# Shaping a minibinder around a tryptophan on a Rieske domain

A tryptophan, with its broad indole ring, sits in a loop of our target, a Rieske domain-containing protein from Actinomycetes. Around it lie a leucine, a histidine and several glutamates. Our binder has 72 residues.

Target sequence: MSTPGSTDGWVRVCRLVALGEDEPVHVDIGQCPVCLVRAGGALYALRDECTHQAVPLSEGEVAGGAIECWLHGSRFDLVTGRVLSPPATRPVTVYGVRTCGEDVFVHLGKGERDSVPG

Starting binder: GLAKARNVYKAVKELAREAGRPVRNSIDVEEYYYGVYIINERTGEIRYLEFLKAELARMTPAEIRELVKRKQ

Predicted starting complex, target first:
Amino acid sequence: MSTPGSTDGWVRVCRLVALGEDEPVHVDIGQCPVCLVRAGGALYALRDECTHQAVPLSEGEVAGGAIECWLHGSRFDLVTGRVLSPPATRPVTVYGVRTCGEDVFVHLGKGERDSVPG
Amino acid sequence: GLAKARNVYKAVKELAREAGRPVRNSIDVEEYYYGVYIINERTGEIRYLEFLKAELARMTPAEIRELVKRKQ
């Protein structure tokens, strides 16, 4: 198994211990803002930008399998990025995320379907 | 920027949680104030509060929490 960042698009972004339960964290991968969430024993990575207005989702609240934008209360499903509550109408992009040892890795080219590294 | 609006959001959520009344809120950003809609998720009741930007700018997060409590 190759380590992330060798040639396969996985980028190390932080230590797993940096992610508290239901406490979203902002990281940048190049110019892409990413919101990391640890919730219910799982990891999620989403574009850190509400699709209604470009407010960082990492500044909002995680609850019930969703992340809520603090500005207008749009809510997005952590698994799919799908809108659960208006006024947003477009889903937020979700990215691949995994651990390797004590580190968290994100793949910008992978969506929800690639959450199990192949 | 919008740090004070976010502080209002956090205060609304915290006070509602302490009262056992889950809410959702929405903040309209106007030229001189924030208009805050607070929606009781159980009853559907909507409350509307206004917060002057100039007043919030002089406050700490703790002071903003007390202001939100007084206005509710």

Every structure and every change in binding here comes from computer prediction, with nothing measured at the bench.

Initially, the binder's Leu2, Ala5, Arg6, Tyr9 and Ile27 gather around the target's Trp70, while its Lys13 and Arg17 form salt bridges with target glutamates. Each candidate is built on, and compared with, the best design so far, which we call the template.

## The binder's first strand

With methionine in place of the binder's Ile27, is binding tightened or loosened?

Result: Loosened, the prediction says. Ile27 packs against the target's Trp70 and Leu71, and its backbone hydrogen-bonds to Leu71 and His72. With flexible, unbranched methionine, no reliable bound arrangement emerges.

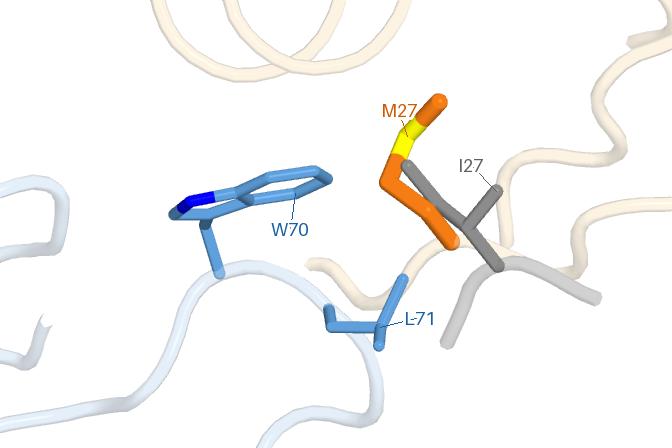
Methionine in place of Ile27 near the target's Trp70 and Leu71, with the old side chain gray, the new one orange and target residues blue. Each close-up shows one of several predicted models, with close polar atoms joined by dashes; the discussion ignores those that don't recur across predictions.

What happens to binding with leucine in place of Ile27?

Result: It is predicted to go down, again without a dependable pose. Leucine has the same atoms as isoleucine but branches farther from the backbone. Branching at the first side-chain carbon favors strands, so shape may matter here as well as hydrophobicity.

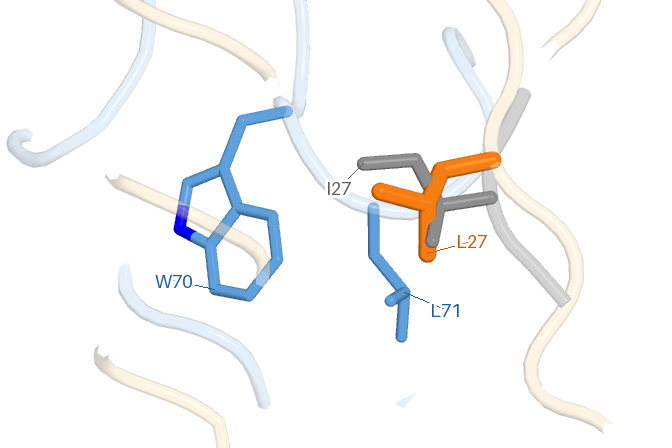
Leucine in place of Ile27, beside the target's Trp70 and Leu71.

With tyrosine in place of the binder's Arg24, how does the candidate compare with the template?

Result: It is expected to bind worse. Arg24 lies near the target's Arg75, so removing its charge might relieve repulsion. Yet the tyrosine candidate has no convincing placement, and the contacts cannot tell us why.

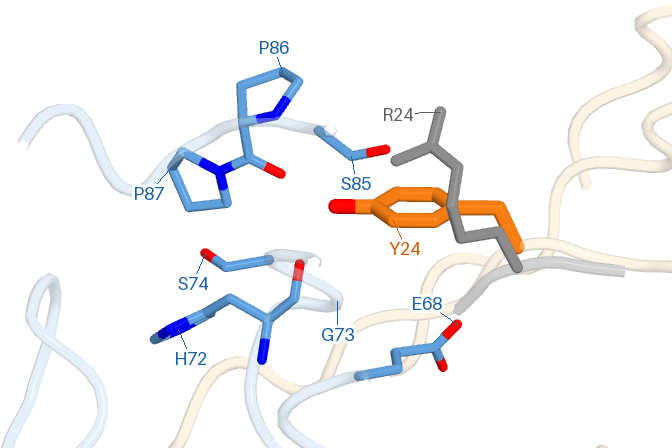
Tyrosine in place of Arg24, overlaid on the template's pose, near the target's Glu68, His72, Gly73 and Pro86.

## The amino-terminal loop and the first strand

Does proline in place of the binder's Arg6 leave binding increased, decreased or unchanged?

Result: Increased, as modelled. Proline gives up arginine's hydrogen bond to the backbone of the target's Glu59 but still packs on Glu59 and Trp70. The binder's Tyr9 gains contact with Glu61, and its Arg24 with Gly73. Proline's ring may steady the loop leading into the first helix. This candidate becomes the template.

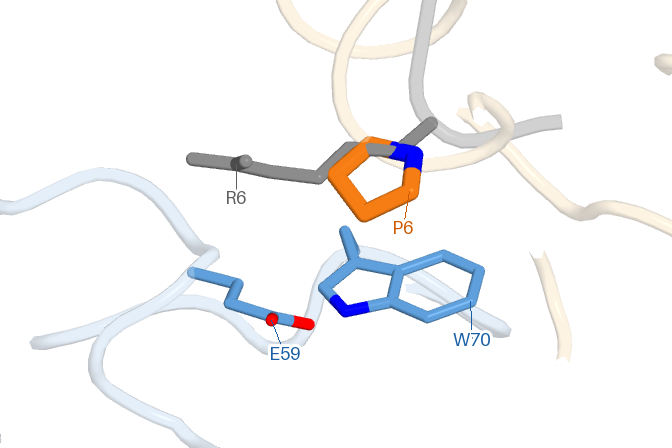
Proline in place of Arg6, beside the target's Glu59 and Trp70.

How would binding shift with leucine in place of Arg24?

Result: It is predicted to weaken. Arginine now rests against the target's Gly73, whereas leucine only grazes Glu68. Both uncharged replacements fare worse, suggesting that arginine's reach or polarity outweighs any repulsion from Arg75.

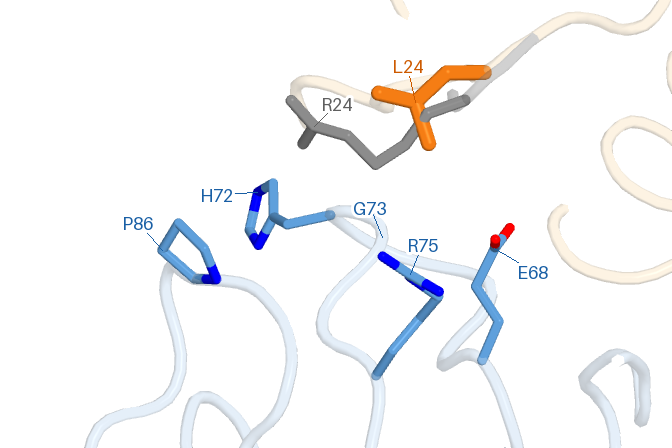
Leucine in place of Arg24, with the target's Glu68, His72, Gly73 and Arg75.

With lysine in place of the binder's Leu2 and arginine in place of its Glu41, is binding tightened or loosened?

Result: Loosened, by the look of the model. Leu2 packs on the target's Trp70, but lysine finds no lasting partner. Glu41 only brushes the target's Arg75, and arginine brings a like charge close to it. The binder's Arg24 also leaves Gly73. Either mutation could be responsible.

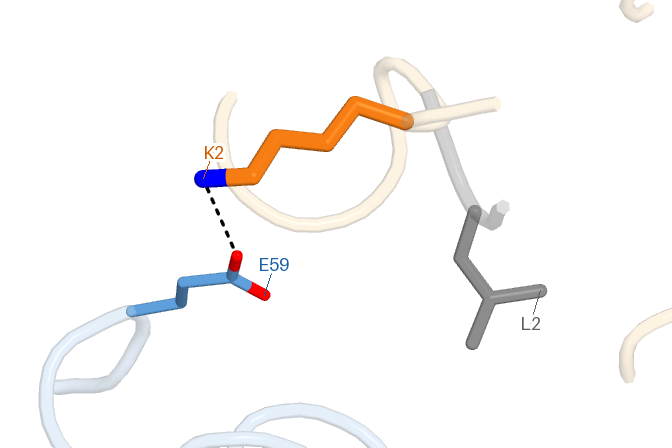
Lysine in place of Leu2 near the target's Glu59, with the old binder overlaid on the new pose.

What happens to binding with histidine in place of the binder's Asn25?

Result: It is predicted to go up sharply. Asparagine only skims the target's Leu71, His72 and Gly73. Histidine packs on Trp70 and hydrogen-bonds to its backbone, a double role suited to a small polar ring. That seems to outweigh three losses: Leu2 on Trp70, Arg24 on Gly73, and Lys13's salt bridge to Glu61. We adopt this as the template.

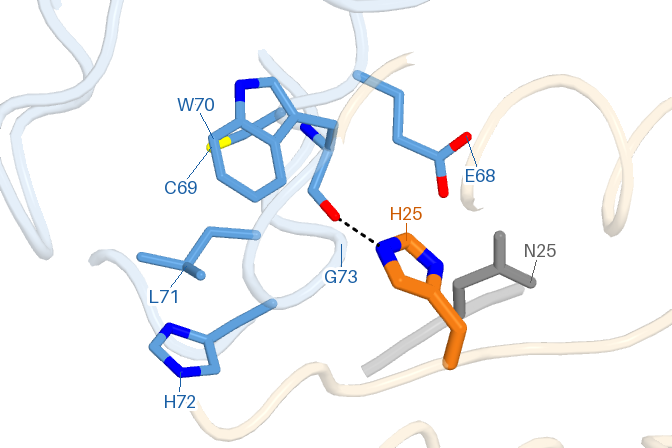
Histidine in place of Asn25, alongside target residues Glu68 through Gly73.

With methionine in place of the binder's Pro6, how does the candidate compare?

Result: Its computed binding is far worse. Methionine still touches the target's Glu59 and Trp70, but the binder's Tyr9 stops packing on Glu61 and Glu68. New hydrogen bonds from Tyr9 and Lys10 to the target's backbone, and Leu2's return to Trp70, do not compensate. Proline's contribution may lie in positioning its neighbors.

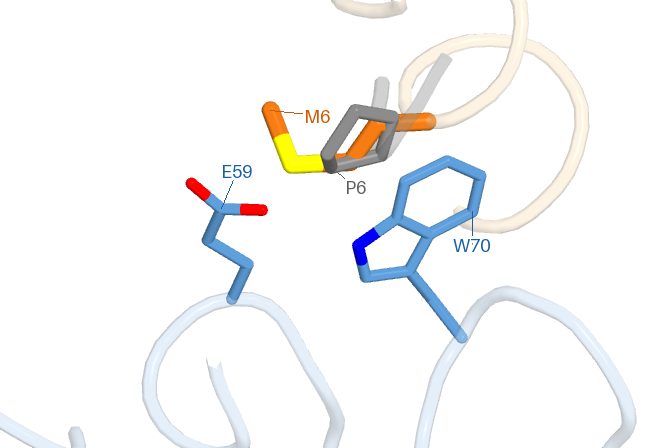
Methionine in place of Pro6, beside the target's Glu59 and Trp70.

Does tyrosine in place of the binder's His25 leave binding increased, decreased or unchanged?

Result: Greatly decreased, in the prediction, with no trustworthy pose. Tyrosine is aromatic and can donate a hydrogen bond, but its hydroxyl lies much farther out than histidine's nitrogens, perhaps too far to suit the backbone of the target's Trp70.

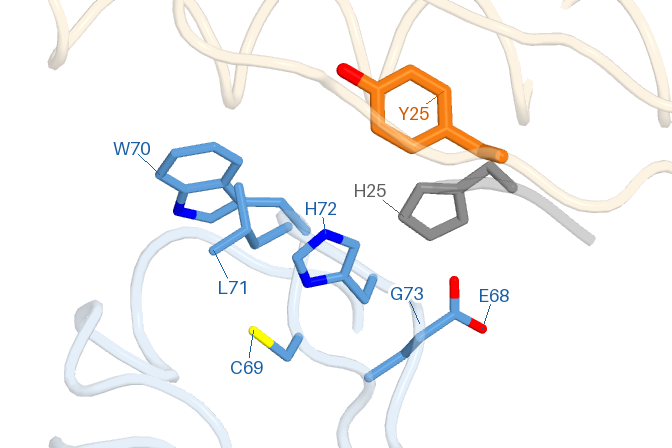
Tyrosine in place of His25, alongside target residues Glu68 through Gly73.

How would binding shift with phenylalanine in place of His25?

Result: It is expected to weaken markedly. Phenylalanine packs on the target's Trp70 and makes a main-chain hydrogen bond with Gly73, while the binder's Leu2 and Lys13 recover their earlier contacts. Its ring cannot hydrogen-bond to Trp70's backbone, however. Comparing all four residues tried here suggests that the site prefers a compact ring that also donates a bond.

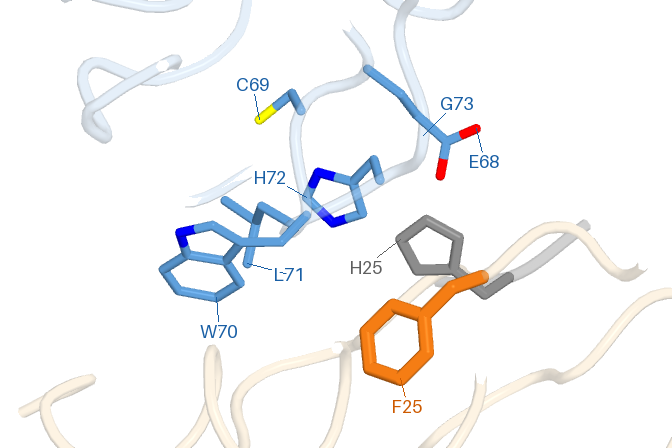
Phenylalanine in place of His25, alongside target residues Glu68 through Gly73.

## The helix and strand facing Trp70

With histidine in place of the binder's Tyr9, is binding tightened or loosened?

Result: Much loosened, according to the model, which cannot place this candidate with confidence. From the first helix, Tyr9 lies across the target's Gly60, Glu61, Glu68 and Trp70 and hydrogen-bonds to Glu68. Histidine is probably too short to do all of that.

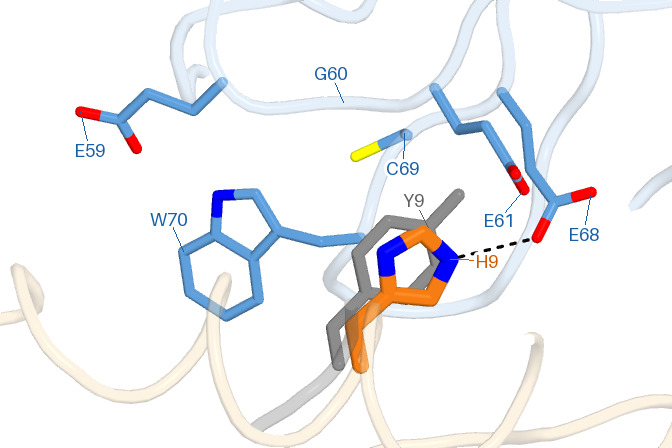
Histidine in place of Tyr9, with the target's Gly60, Glu61, Glu68 and Trp70.

What happens to binding with tryptophan in place of the binder's Ile27?

Result: It is predicted to fall steeply. Tryptophan packs on the target's Trp70 and Leu71 and hydrogen-bonds to their backbones, and the binder's Leu2 and Lys13 pick up contacts. But isoleucine's main-chain bonds to Leu71 and His72 disappear. The bulky ring may push the strand out of alignment.

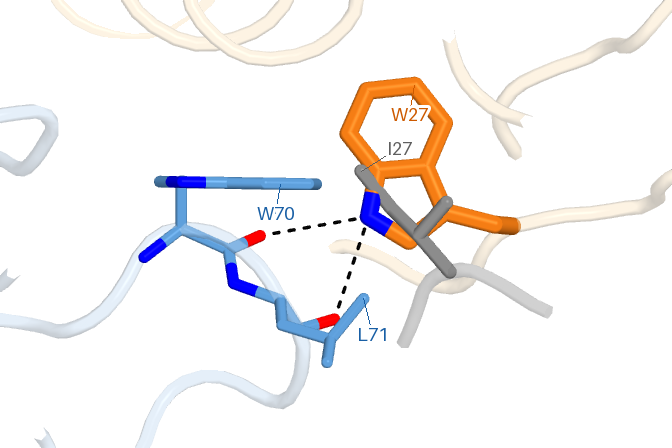
Tryptophan in place of Ile27, beside the target's Trp70 and Leu71.

## The margins of the interface

With alanine in place of the binder's Glu14 and lysine in place of its Glu30, how does the candidate compare?

Result: It is predicted to bind better. Neither position, one in the first helix and one in a loop, touches the target steadily before or after, so contacts do not explain this. A more positive binder may suit the glutamate-rich site, but we cannot separate the two mutations. Both enter the template.

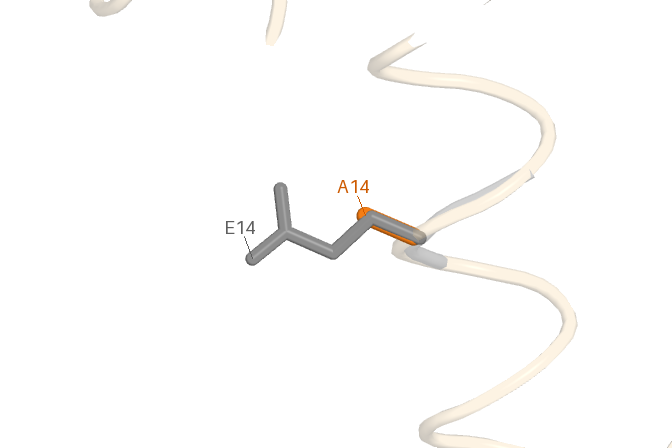
Alanine in place of Glu14, with no target residue near enough to draw.

Does histidine in place of the binder's Tyr32 leave binding increased, decreased or unchanged?

Result: Increased, by computation. Neither side chain at this loop position keeps contact with the target, and the binder's Ile27 even loses its backbone bond to the target's His72. The contacts leave the gain unexplained. This candidate is the new template.

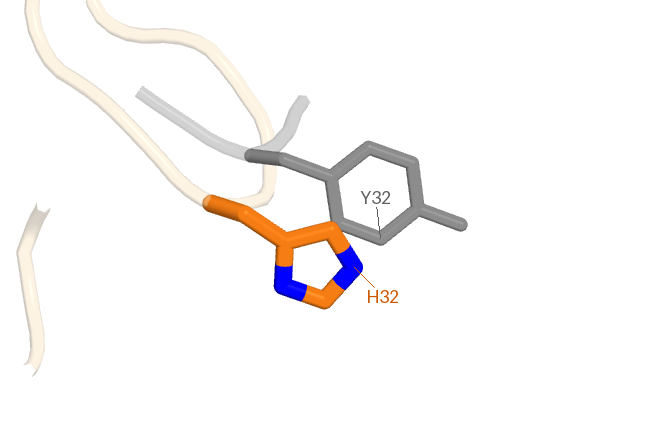
Histidine in place of Tyr32, with no target residue within drawing range.

## Around Trp70 and the binder's amino terminus

How would binding shift with alanine in place of the binder's Pro6?

Result: It is predicted to weaken greatly. Alanine, like proline, touches the target's Trp70, but the pose moves. In the current template, the binder's Gly1 hydrogen-bonds to the target's Asp22 and Glu23, and its Leu2 packs on Glu61. All these contacts go. Ala5 and His25 gain packing on Trp70 and Arg17 bridges to Glu61, yet a small side chain apparently cannot replace proline's rigidity.

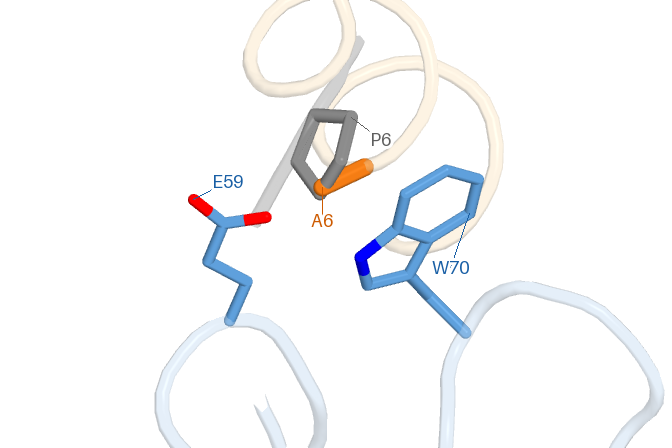
Alanine in place of Pro6, beside the target's Glu59 and Trp70.

With serine in place of the binder's Ile27, is binding tightened or loosened?

Result: Considerably loosened, as modelled. Serine keeps the main-chain bond and contact with the target's Leu71 and adds hydrogen bonds to Leu71 and His72, but it no longer packs on Trp70. The binder shifts, bringing Ala5 and Tyr34 onto Trp70 and Arg17 to Glu61, while Gly1 and Leu2 lose their holds. Polar bonds seem a poor substitute for isoleucine's hydrophobic fit.

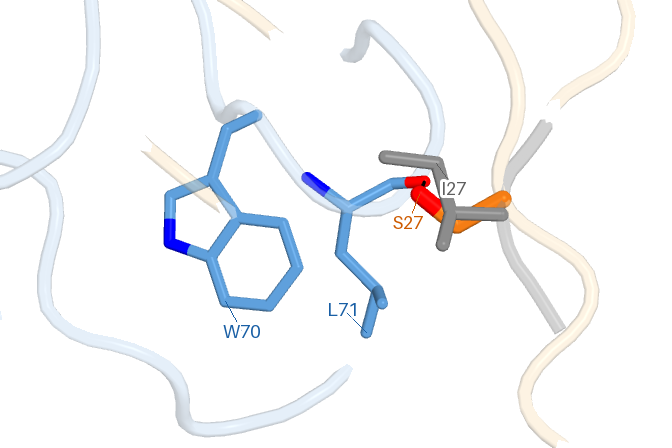
Serine in place of Ile27, beside the target's Trp70 and Leu71.

What happens to binding with glutamine in place of the binder's Pro6?

Result: The model has it dropping substantially. Glutamine packs on the target's Glu59 and Trp70 and bonds to Glu59's backbone, as the original arginine did. The binder's Tyr9 gains a backbone partner in Glu61, and Leu2 and Ala5 settle on Trp70. But Leu2 leaves Glu61, and Gly1 releases Asp22 and Glu23. Again, loop shape appears to matter more than added contacts.

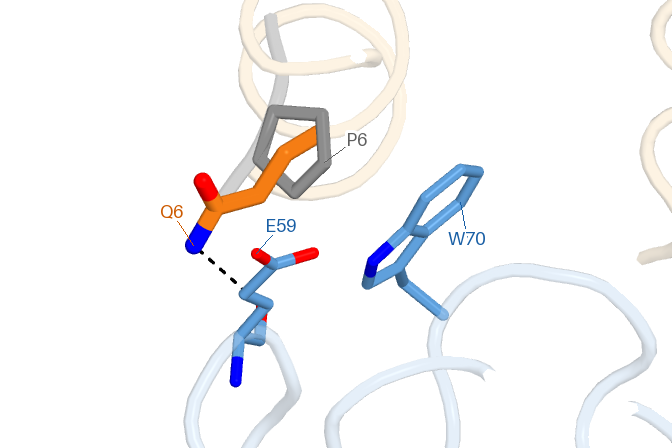
Glutamine in place of Pro6, beside the target's Glu59 and Trp70.

With leucine in place of the binder's Tyr9, how does the candidate compare?

Result: It is expected to bind far worse. Leucine retains only the target's Trp70, giving up Gly60, Glu61 and Glu68, including the hydrogen bond. The pose slides and the Gly1 and Leu2 contacts vanish, although the binder's Ala5, Arg17 and His25 find new ones. Like histidine, leucine seems to lack the necessary reach.

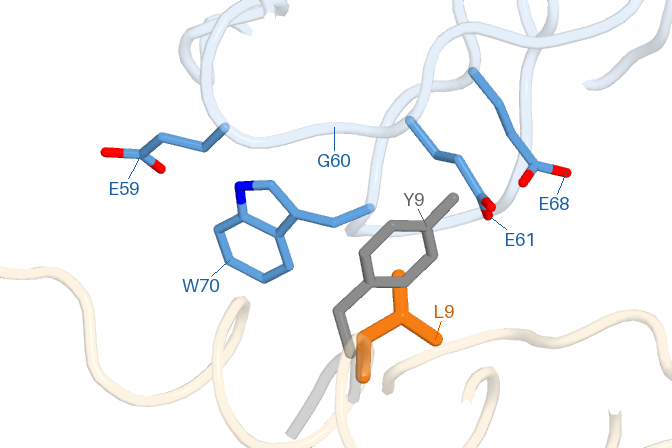
Leucine in place of Tyr9, with the target's Gly60, Glu61, Glu68 and Trp70.

## The interface as a whole

The best design carries Pro6, Ala14, His25, Lys30 and His32. It is predicted to bind far better than the starting binder, with a confidently modelled interface.

Final binder: GLAKAPNVYKAVKALAREAGRPVRHSIDVKEHYYGVYIINERTGEIRYLEFLKAELARMTPAEIRELVKRKQ

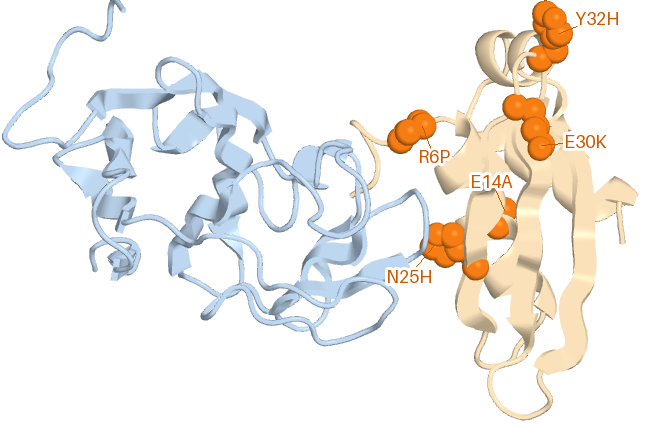
The final complex, with the target pale blue, the binder pale orange and side chains that differ from the start as orange spheres.

What does this target want? The predictions favor surrounding its Trp70 with the binder's Pro6, Val8, Tyr9 and Ile27. Position 6 does best with rigid proline. Position 9 calls for tyrosine's long ring and a hydroxyl that reaches the target's Glu68. Position 27 suits isoleucine, whose side chain packs on Trp70 and Leu71 while its backbone pairs with Leu71. Position 25 favors histidine, which in the final model hydrogen-bonds to the backbones of Trp70 and Gly73 and rests on His72.

At the edges, the binder's Lys13 forms salt bridges with the target's Glu61 and Glu68, its Leu2 packs on Glu61, and its Gly1 bonds to Asp22 and Glu23. Less negative charge nearby may also help.

The predictions discourage flexible residues at position 6, shorter ones at 9, larger rings at 25, and departures from isoleucine's size and branching at 27. They also disfavor tyrosine or leucine at 24, and the pairing of lysine at 2 with arginine at 41. Here, extra contacts seldom make up for disturbing the fit around the target's Trp70.